Scientist: The target is an OmpR/PhoB-type domain-containing protein from Hyphomicrobiales.

Target sequence: MPYLFEDFALDGDRRELRRGNELVPIEPQVFDLLQYLIGNRERVVSKDDLVDAVWQGRIVSDATLASRVNAARSALRDNGEQQRLVRTFPRRGFRFVGTVREEAGAEAIAPIEQAKPGLGIPARPSIAVLPFVNLSGDAD

Starting nanobody: QVQLQESGGGLVQAGGSLRLSCAASGNIFSRYAMGWYRQAPGKEREFVAAINIFGTPGYADSVKGRFTISRDNAKNTVYLQMNSLKPEDTAVYYCASGMGRYWGQGTQVTVSS

Here is the predicted structure of the unmutated complex.
């Protein structure tokens, strides 16, 4: 189920971060860090929790962790000064503070693959039924 | 209750393959990264491979390209596929999670020349 915030979409199943229609390059570990913070956005995530979930519990220096958090900020056009979306709480940890909407899972593509006699255009594409498949970028 | 249980160890010829499994109980599987460590006689326990809750793997340099870690979320199970085994891979292999808070009992892997 994609997380939507600002003009970003983070899709855990596709492991993709998009801004509008554009794919945002992101390292897999930084993606996992973002996904974890967004999924736990209701609380401050401690360094130990983040390392255990994302770094497989391996030892991670404070500098390495800070570098990965800053990489996450850069991917979201955030930074360590503004902390618009990923916020540091000194001595406590990190929190995703953006307003998140969760898209109801990718809806099944509605079956309109059959040729329609008479060339009728569907009167209303329904959002609850995803009838049209654009191979790139659904019209949501 | 047993929280992590390994299986799949045994004796194999050099160049052979084995697949280890680790079944997790409770909420361990969904909350923590899962990993494999090994300990040969007279040596310290060492990291082999781990996979985080999102399926991202990590490997020790000594096993990269030969071992593959994977997870099956439906079965709460982590697998270690070990190919091109060498006598140096002989050890007790432990499943671990929670930054070492949870350990399995270990399974012996013996690679003969």
């Amino acid at each position: 189920m994609p997380y939507l915030f600002e003009d970003f979409a983070l899709d855990g199943d596709r492991r993709e971060l998009r801004r509008g229609n554009e794919l945002v390059p992101i390292e897999p570990q930084v993606f996992d860090l973002l996904q974890y913070l967004i999924g736990n956005r209701e609380r401050v995530v401690s360094k130990d929790d983040l390392v255990d979930a994302v770094w497989q519990g391996r030892i991670v220096s404070d500098a390495t962790l800070a570098s990965r958090v800053n990489a996450a900020r850069s991917a979201l056009r955030d930074n360590g000064e503004q902390q618009r979306l990923v916020r540091t709480f000194p001595r406590r940890g990190f929190r995703f503070v953006g307003t998140v909407r969760e898209e109801a899972g990718a809806e099944a593509i509605a079956p309109i693959e059959q040729a329609k006699p008479g060339l009728g255009i569907p009167a209303r594409p329904s959002i609850a039924v995803l009838p049209f498949v654009n191979l790139s970028g659904d019209a949501d | 209750q047993v929280q992590l249980q390994e299986s799949g160890g045994g004796l194999v010829q050099a160049g052979g393959s084995l697949r280890l499994s680790c079944a997790a109980s409770g909420n361990i599987f969904s909350r923590y990264a899962m990993g494999w460590y090994r300990q040969a006689p007279g040596k310290e326990r060492e990291f082999v491979a781990a996979i985080n809750i999102f399926g991202t793997p990590g490997y020790a340099d000594s096993v990269k390209g030969r071992f593959t870690i994977s997870r099956d979320n439906a079965k709460n199970t982590v697998y270690l596929q070990m190919n091109s085994l060498k006598p140096e891979d002989t050890a007790v292999y432990y499943c671990a999670s929670g930054m070492g808070r949870y350990w399995g009992q270990g399974t012996q892997v013996t690679v003969s020349s």

Colleague: All the structures and binding outcomes here are computed predictions, not measurements.

Scientist: Numbering the nanobody sequentially, round one makes p.Arg31Pro in CDR1 and p.Tyr59Lys in CDR2. Neither original residue steadily touches the target. What happens?

Colleague: The variant is predicted to bind better and becomes the current lead. Pro31 only grazes target Ala53, and Lys59 makes no lasting contact. However, the pose shifts, and the backbones of binder Ala33 and Ile53 now hydrogen-bond to those of target Asp52 and Ala53, respectively. That pairing may outweigh a few lost contacts, though neither substitution can be credited alone.

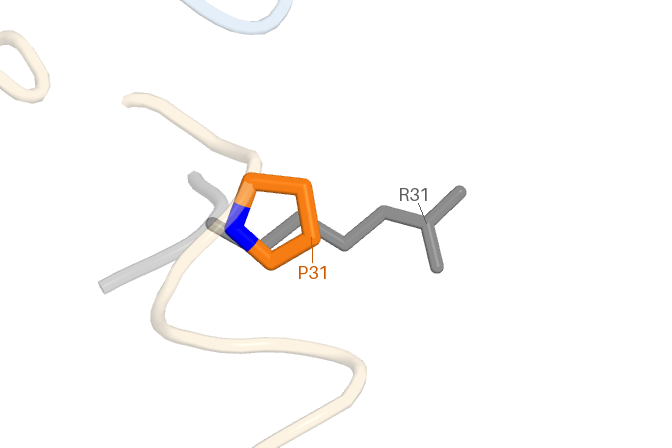
The site of p.Arg31Pro, with the old side chain gray, the new one orange and no target residue, otherwise blue, near enough to draw. Throughout, dashed lines are the polar contacts of just the one model drawn; the discussion ignores those that don't recur across predictions.

Scientist: Round two combines p.Ala33Trp and p.Gly58Arg. Ala33 makes that backbone bond, while Gly58 in CDR2 brushes target Gln56.

Colleague: This ranks far lower, so the lead stands. The model cannot place the nanobody reliably. Either large side chain could crowd the interface.

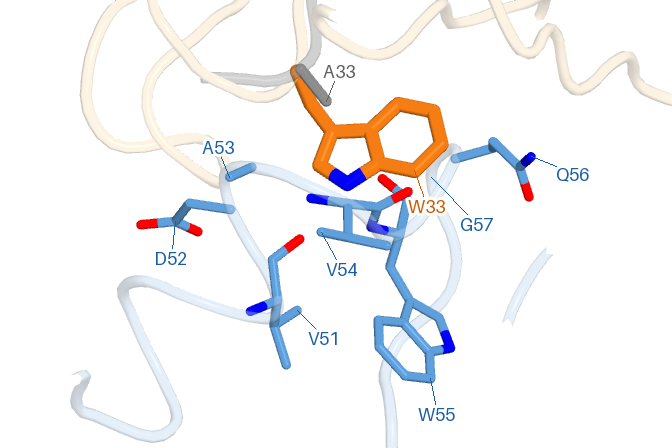
Binder p.Ala33Trp, overlaid on the earlier pose, beside target Val51 through Gly57.

Scientist: What about p.Ala33Ser, p.Ile53Val and p.Gly98Ser? Ala33 and Ile53 supply the backbone pairing, Ile53 also rests against target Tyr36 and Ala53, and Gly98 in CDR3 skims target Asp52.

Colleague: By the model, the trio is much less likely to bind, and it is dropped. No dependable pose emerges, so these modest changes cannot be disentangled.

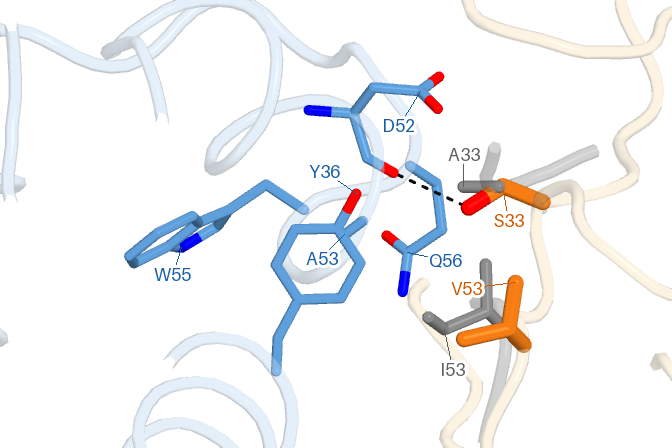
Binder p.Ala33Ser and p.Ile53Val near target Tyr36, Asp52 and Ala53.

Scientist: And p.Ala33Trp alone, at the residue bonded to target Asp52's backbone?

Colleague: It is predicted to diminish binding sharply and is not kept. The pose is again uncertain. Pairing backbones requires a close approach, which tryptophan's bulk probably prevents.

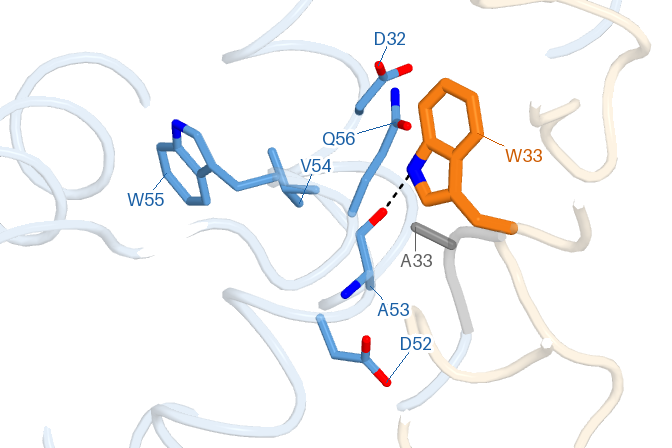
Binder p.Ala33Trp near target Asp52, Ala53 and Gln56.

Scientist: Round five brings p.Tyr32Asn, p.Asn52His and p.Pro57Ile. Tyr32 leans on target Asp52, Asn52 hydrogen-bonds to target Asp32 and the Val54 backbone, and Pro57 lightly touches target Gln56.

Colleague: The set underperforms badly in silico, leaving the lead unchanged. There is no trustworthy pose. Histidine may be unable to reproduce the asparagine's two bonds, but the other substitutions could also be responsible.

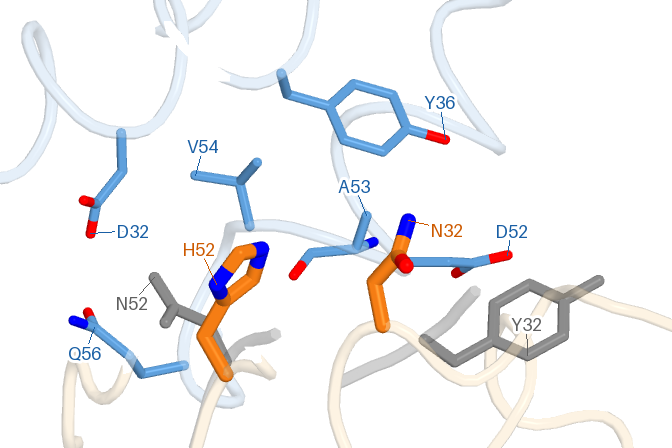
Binder p.Asn52His and p.Tyr32Asn, overlaid on the earlier pose, near target Asp32, Asp52 and Val54.

Scientist: Next come p.Pro31Trp, p.Ala33Phe and p.Phe54Trp. Pro31 grazes target Ala53, Ala33 pairs with target Asp52, and Phe54 in CDR2 lies against target Asp32, Gln35 and Tyr36.

Colleague: They rank far lower and are discarded. The model settles on no placement. Another large ring at binder position 33 may be enough to explain it, so we learn little about the two tryptophans.

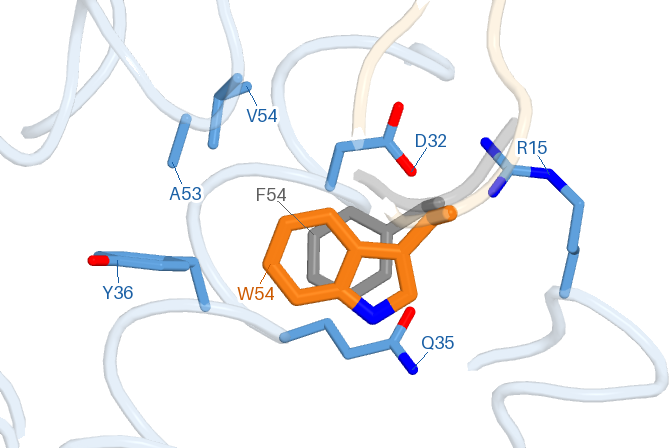
Binder p.Phe54Trp, overlaid on the earlier pose, beside target Asp32, Gln35 and Tyr36.

Scientist: How does p.Met99Pro fare? This CDR3 methionine sits against target Gly57.

Colleague: It is predicted to boost binding and joins the lead. Pro99 contacts target Asp52, and binder Thr56 regains a backbone hydrogen bond to target Gln56 that disappeared in round one. Proline restricts backbone motion, so it may hold CDR3 in a useful shape.

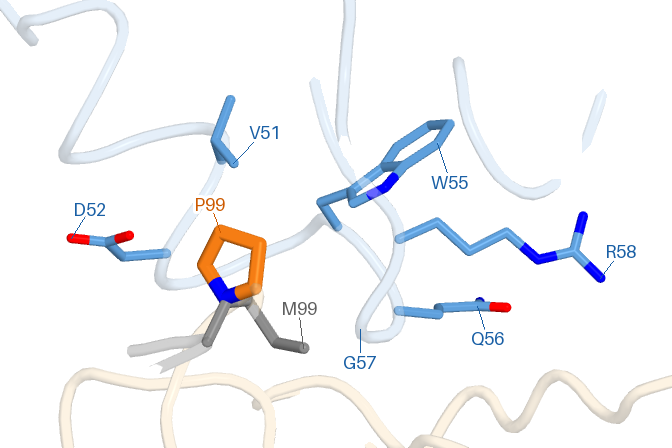
Binder p.Met99Pro near target Val51, Asp52 and Gly57.

Scientist: Round eight makes p.Pro31Arg and p.Pro99Thr. Pro31 just reaches target Asp52 and Ala53, and Pro99 rests on that aspartate.

Colleague: This one is predicted to bind worse, so both prolines stay. Thr99's backbone bonds to target Asp52, but Arg31 lands near the positive target Arg43. The pose shifts, and binder Ile53 loses its hold on target Ala53. Charge repulsion, looser loops or both could be the cause.

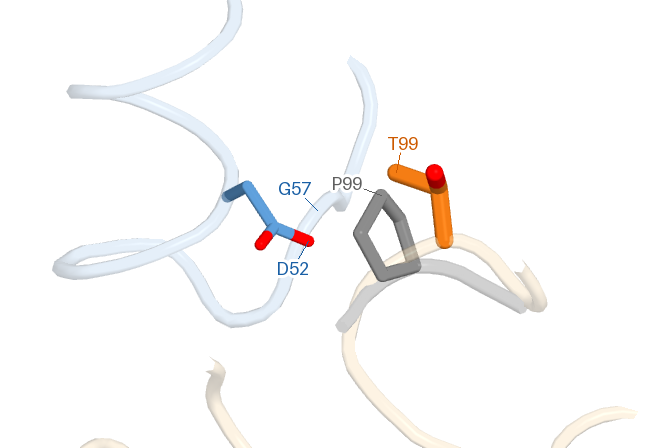
Binder p.Pro99Thr, with the old binder overlaid on the new pose, near target Asp52 and Gly57.

Scientist: Now take p.Tyr32Ser, p.Phe54Tyr and p.Thr56Ser. Tyr32 leans on target Asp52, Phe54 covers target Asp32, Gln35 and Tyr36, and Thr56 bonds to target Asp32 and Gln56.

Colleague: The combination outperforms the current lead in silico and replaces it. Tyr54 keeps the ring contacts and adds a hydrogen bond to target Tyr36's backbone, while Ser56 bonds to target Arg15 and Asp32. Ser32 hardly touches target Asp52, and binder Phe47 leaves target Arg58. Binder Arg101, already paired with target Asp52, gains a salt bridge to target Asp48. The added polar contacts plausibly help, but the credit belongs to the set.

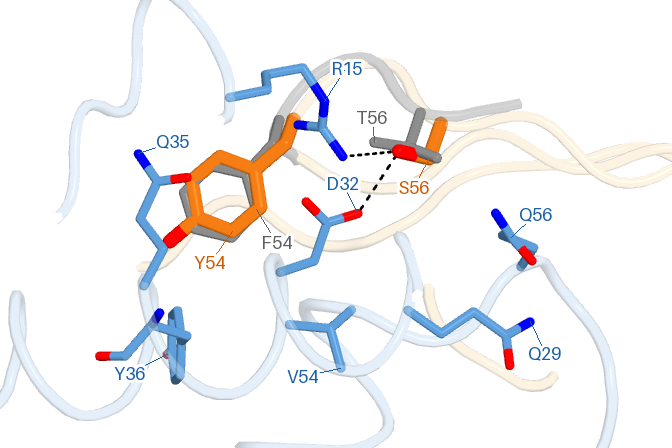
Binder p.Phe54Tyr and p.Thr56Ser near target Arg15, Asp32, Gln35 and Tyr36.

Scientist: What does p.Ala33Trp do in this lead, where Ala33 still pairs with target Asp52?

Colleague: It ranks far lower, and alanine stays. Trp33 bonds to target Asp52 and touches target Gln56 and Gly57, but the pose moves and both backbone-to-backbone bonds disappear. The ring's own contacts apparently cannot replace the close fit.

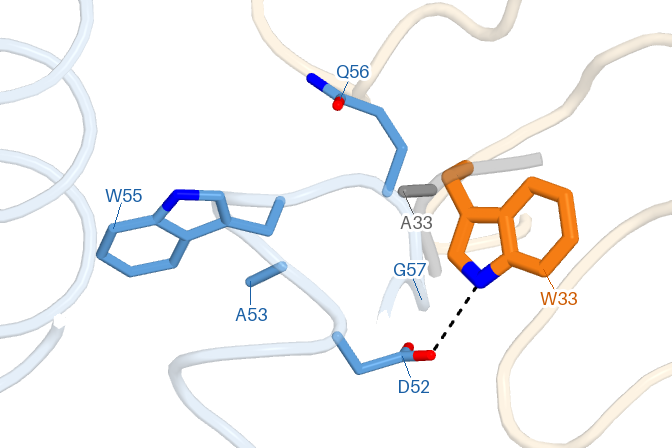
Binder p.Ala33Trp against target Asp52, Gln56 and Gly57.

Scientist: Round eleven joins p.Ala33Trp with p.Tyr54Phe and p.Gly58Arg. Ala33 and Tyr54 bond to the backbones of target Asp52 and Tyr36, respectively, and Gly58 brushes target Gln56.

Colleague: The variant is predicted to bind much worse and is set aside. The backbone pairing goes again, Phe54 lacks the hydroxyl for its hydrogen bond, and the new arginine meets the like-charged target Arg58. All three may contribute, although the tryptophan alone already causes a large drop.

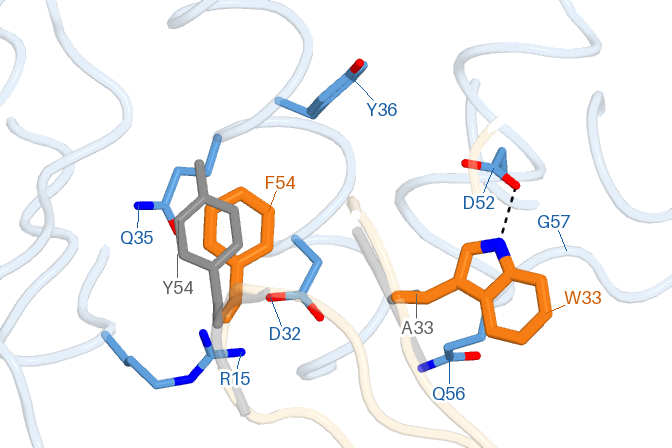
Binder p.Tyr54Phe and p.Ala33Trp, with the old binder overlaid on the new pose, near target Tyr36, Asp52 and Gln56.

Scientist: And p.Gly58Arg by itself, replacing that light touch on target Gln56?

Colleague: It is far less likely to bind, by the model, so glycine remains. With no reliable pose, I can only infer that a long side chain fits poorly beside this target loop.

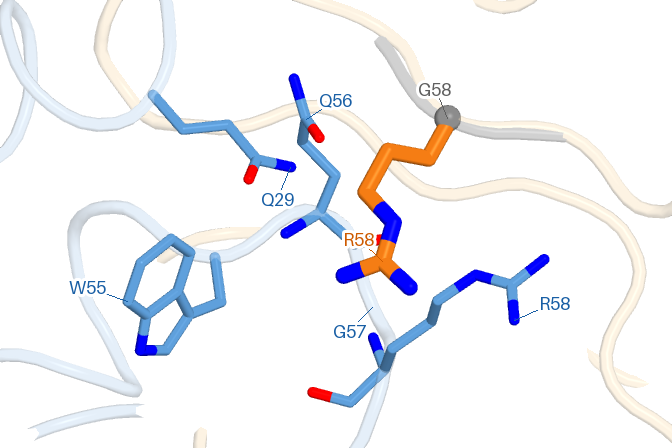
Binder p.Gly58Arg, overlaid on the earlier pose, near target Gln56, Gly57 and Arg58.

Scientist: Round thirteen pairs p.Tyr54Thr with p.Arg101Gln. Tyr54 covers target Asp32, Gln35 and Tyr36, and Arg101 in CDR3 bridges target Asp48 and Asp52.

Colleague: The pair underperforms severely in silico and is not adopted. No convincing pose forms. Threonine lacks the broad ring and glutamine lacks the charge, so either loss could matter.

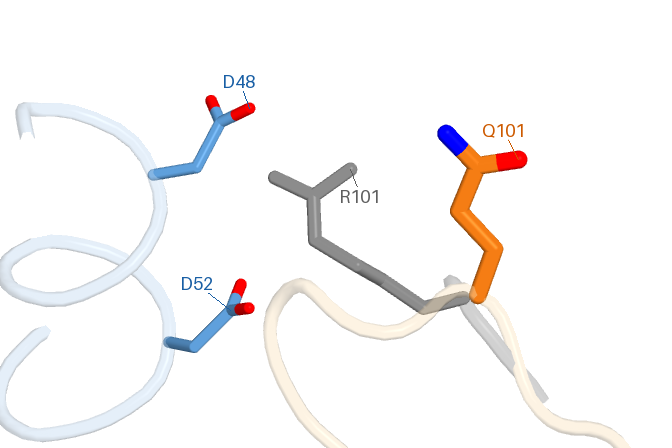
Binder p.Arg101Gln, overlaid on the earlier pose, near target Asp48 and Asp52.

Scientist: What about p.Ser56Glu? That serine hydrogen-bonds to target Arg15 and Asp32 and touches target Gln56.

Colleague: It is predicted to diminish binding greatly, so serine stays. The placement becomes uncertain. Glutamate might attract the arginine, but it is longer and probably repels the aspartate, whereas a small hydroxyl can serve both.

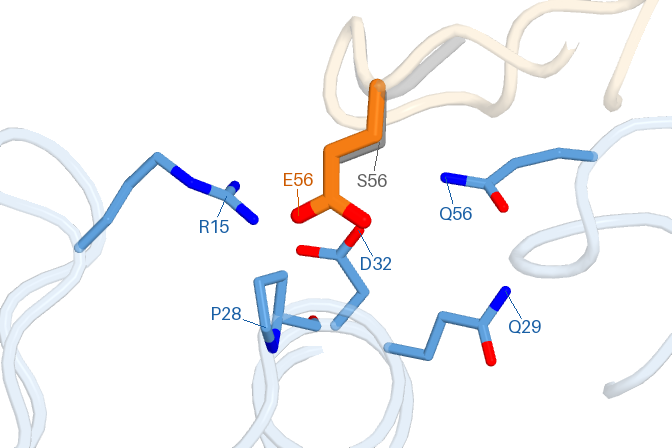
Binder p.Ser56Glu, overlaid on the earlier pose, near target Arg15, Asp32 and Gln56.

Scientist: Then p.Ala50Leu with p.Arg101Glu? Ala50 in CDR2 sits against target Gln56, and Arg101 holds the two salt bridges.

Colleague: That ranks far below the current lead, which stands. No pose is credible. Glutamate would face two like-charged target aspartates, and leucine may crowd the target loop, but neither is tested alone.

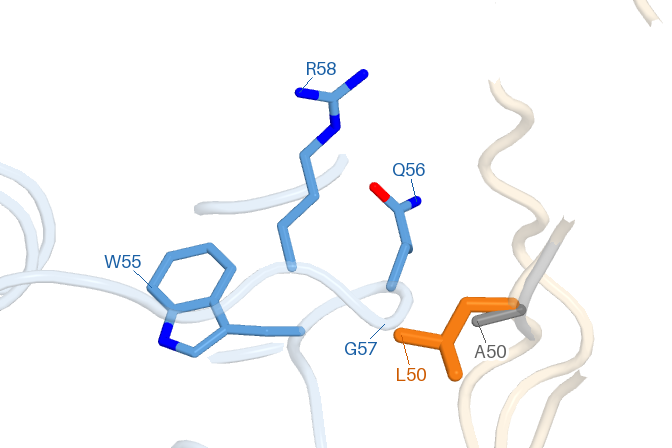
Binder p.Ala50Leu, overlaid on the earlier pose, near target Trp55, Gln56 and Gly57.

Scientist: Round sixteen applies p.Ala33Trp and p.Gly58Arg to this lead, again at the contacts with target Asp52's backbone and Gln56.

Colleague: It is predicted to bind far worse and is dropped. In a shifted pose, Trp33 bonds to target Asp52, and the new arginine forms a salt bridge with target Asp32, though close to target Arg15. Binder Asn52 loses both its hydrogen bonds. The new contacts seem to come at the expense of a better arrangement.

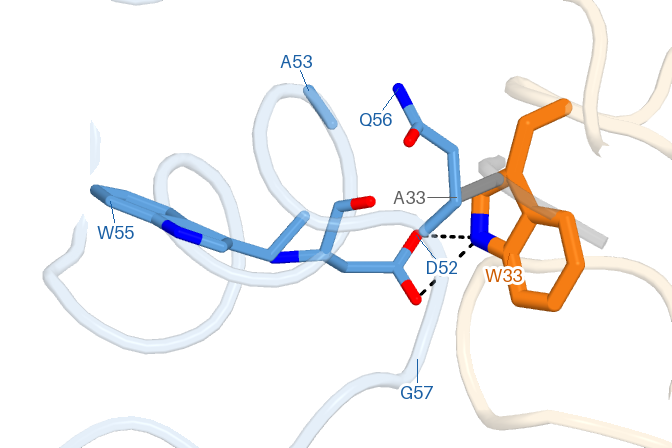
Binder p.Ala33Trp near target Asp52, Gln56 and Gly57.

Scientist: Which design comes out on top?

Colleague: The one from round nine, carrying p.Arg31Pro, p.Tyr32Ser, p.Phe54Tyr, p.Thr56Ser, p.Tyr59Lys and p.Met99Pro. It ranks far higher than the start, with moderate confidence in its predicted interface.

Its sequence is: QVQLQESGGGLVQAGGSLRLSCAASGNIFSPSAMGWYRQAPGKEREFVAAINIYGSPGKADSVKGRFTISRDNAKNTVYLQMNSLKPEDTAVYYCASGPGRYWGQGTQVTVSS

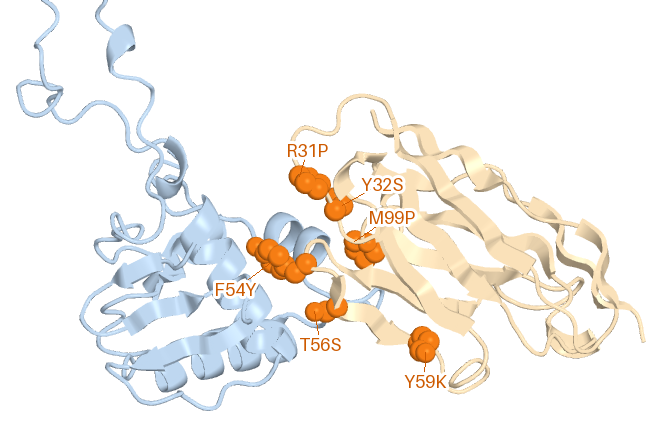
The whole final complex, with the target pale blue, the binder pale orange and the side chains that differ from the start as orange spheres.

Scientist: So what does this target want from a binder?

Colleague: The predictions favor a close backbone fit against the helix carrying target Asp52 and Ala53, made by a small Ala33 and by Ile53. Around target Asp32, they favor compact, neutral hydrogen-bonding side chains, Asn52 and Ser56, with the Tyr54 ring against target Gln35 and Tyr36. A positive Arg101 suits target Asp48 and Asp52. Proline is favored at binder position 99, ending up against target Val51, and possibly at 31.

They disfavor bulk at binder position 33, arginine at 58 and glutamate at 56, each tested alone. Enlarging binder Ala50, replacing Asn52, or removing the ring at 54 or the positive charge at 101 also looks risky, though that evidence comes only from combinations.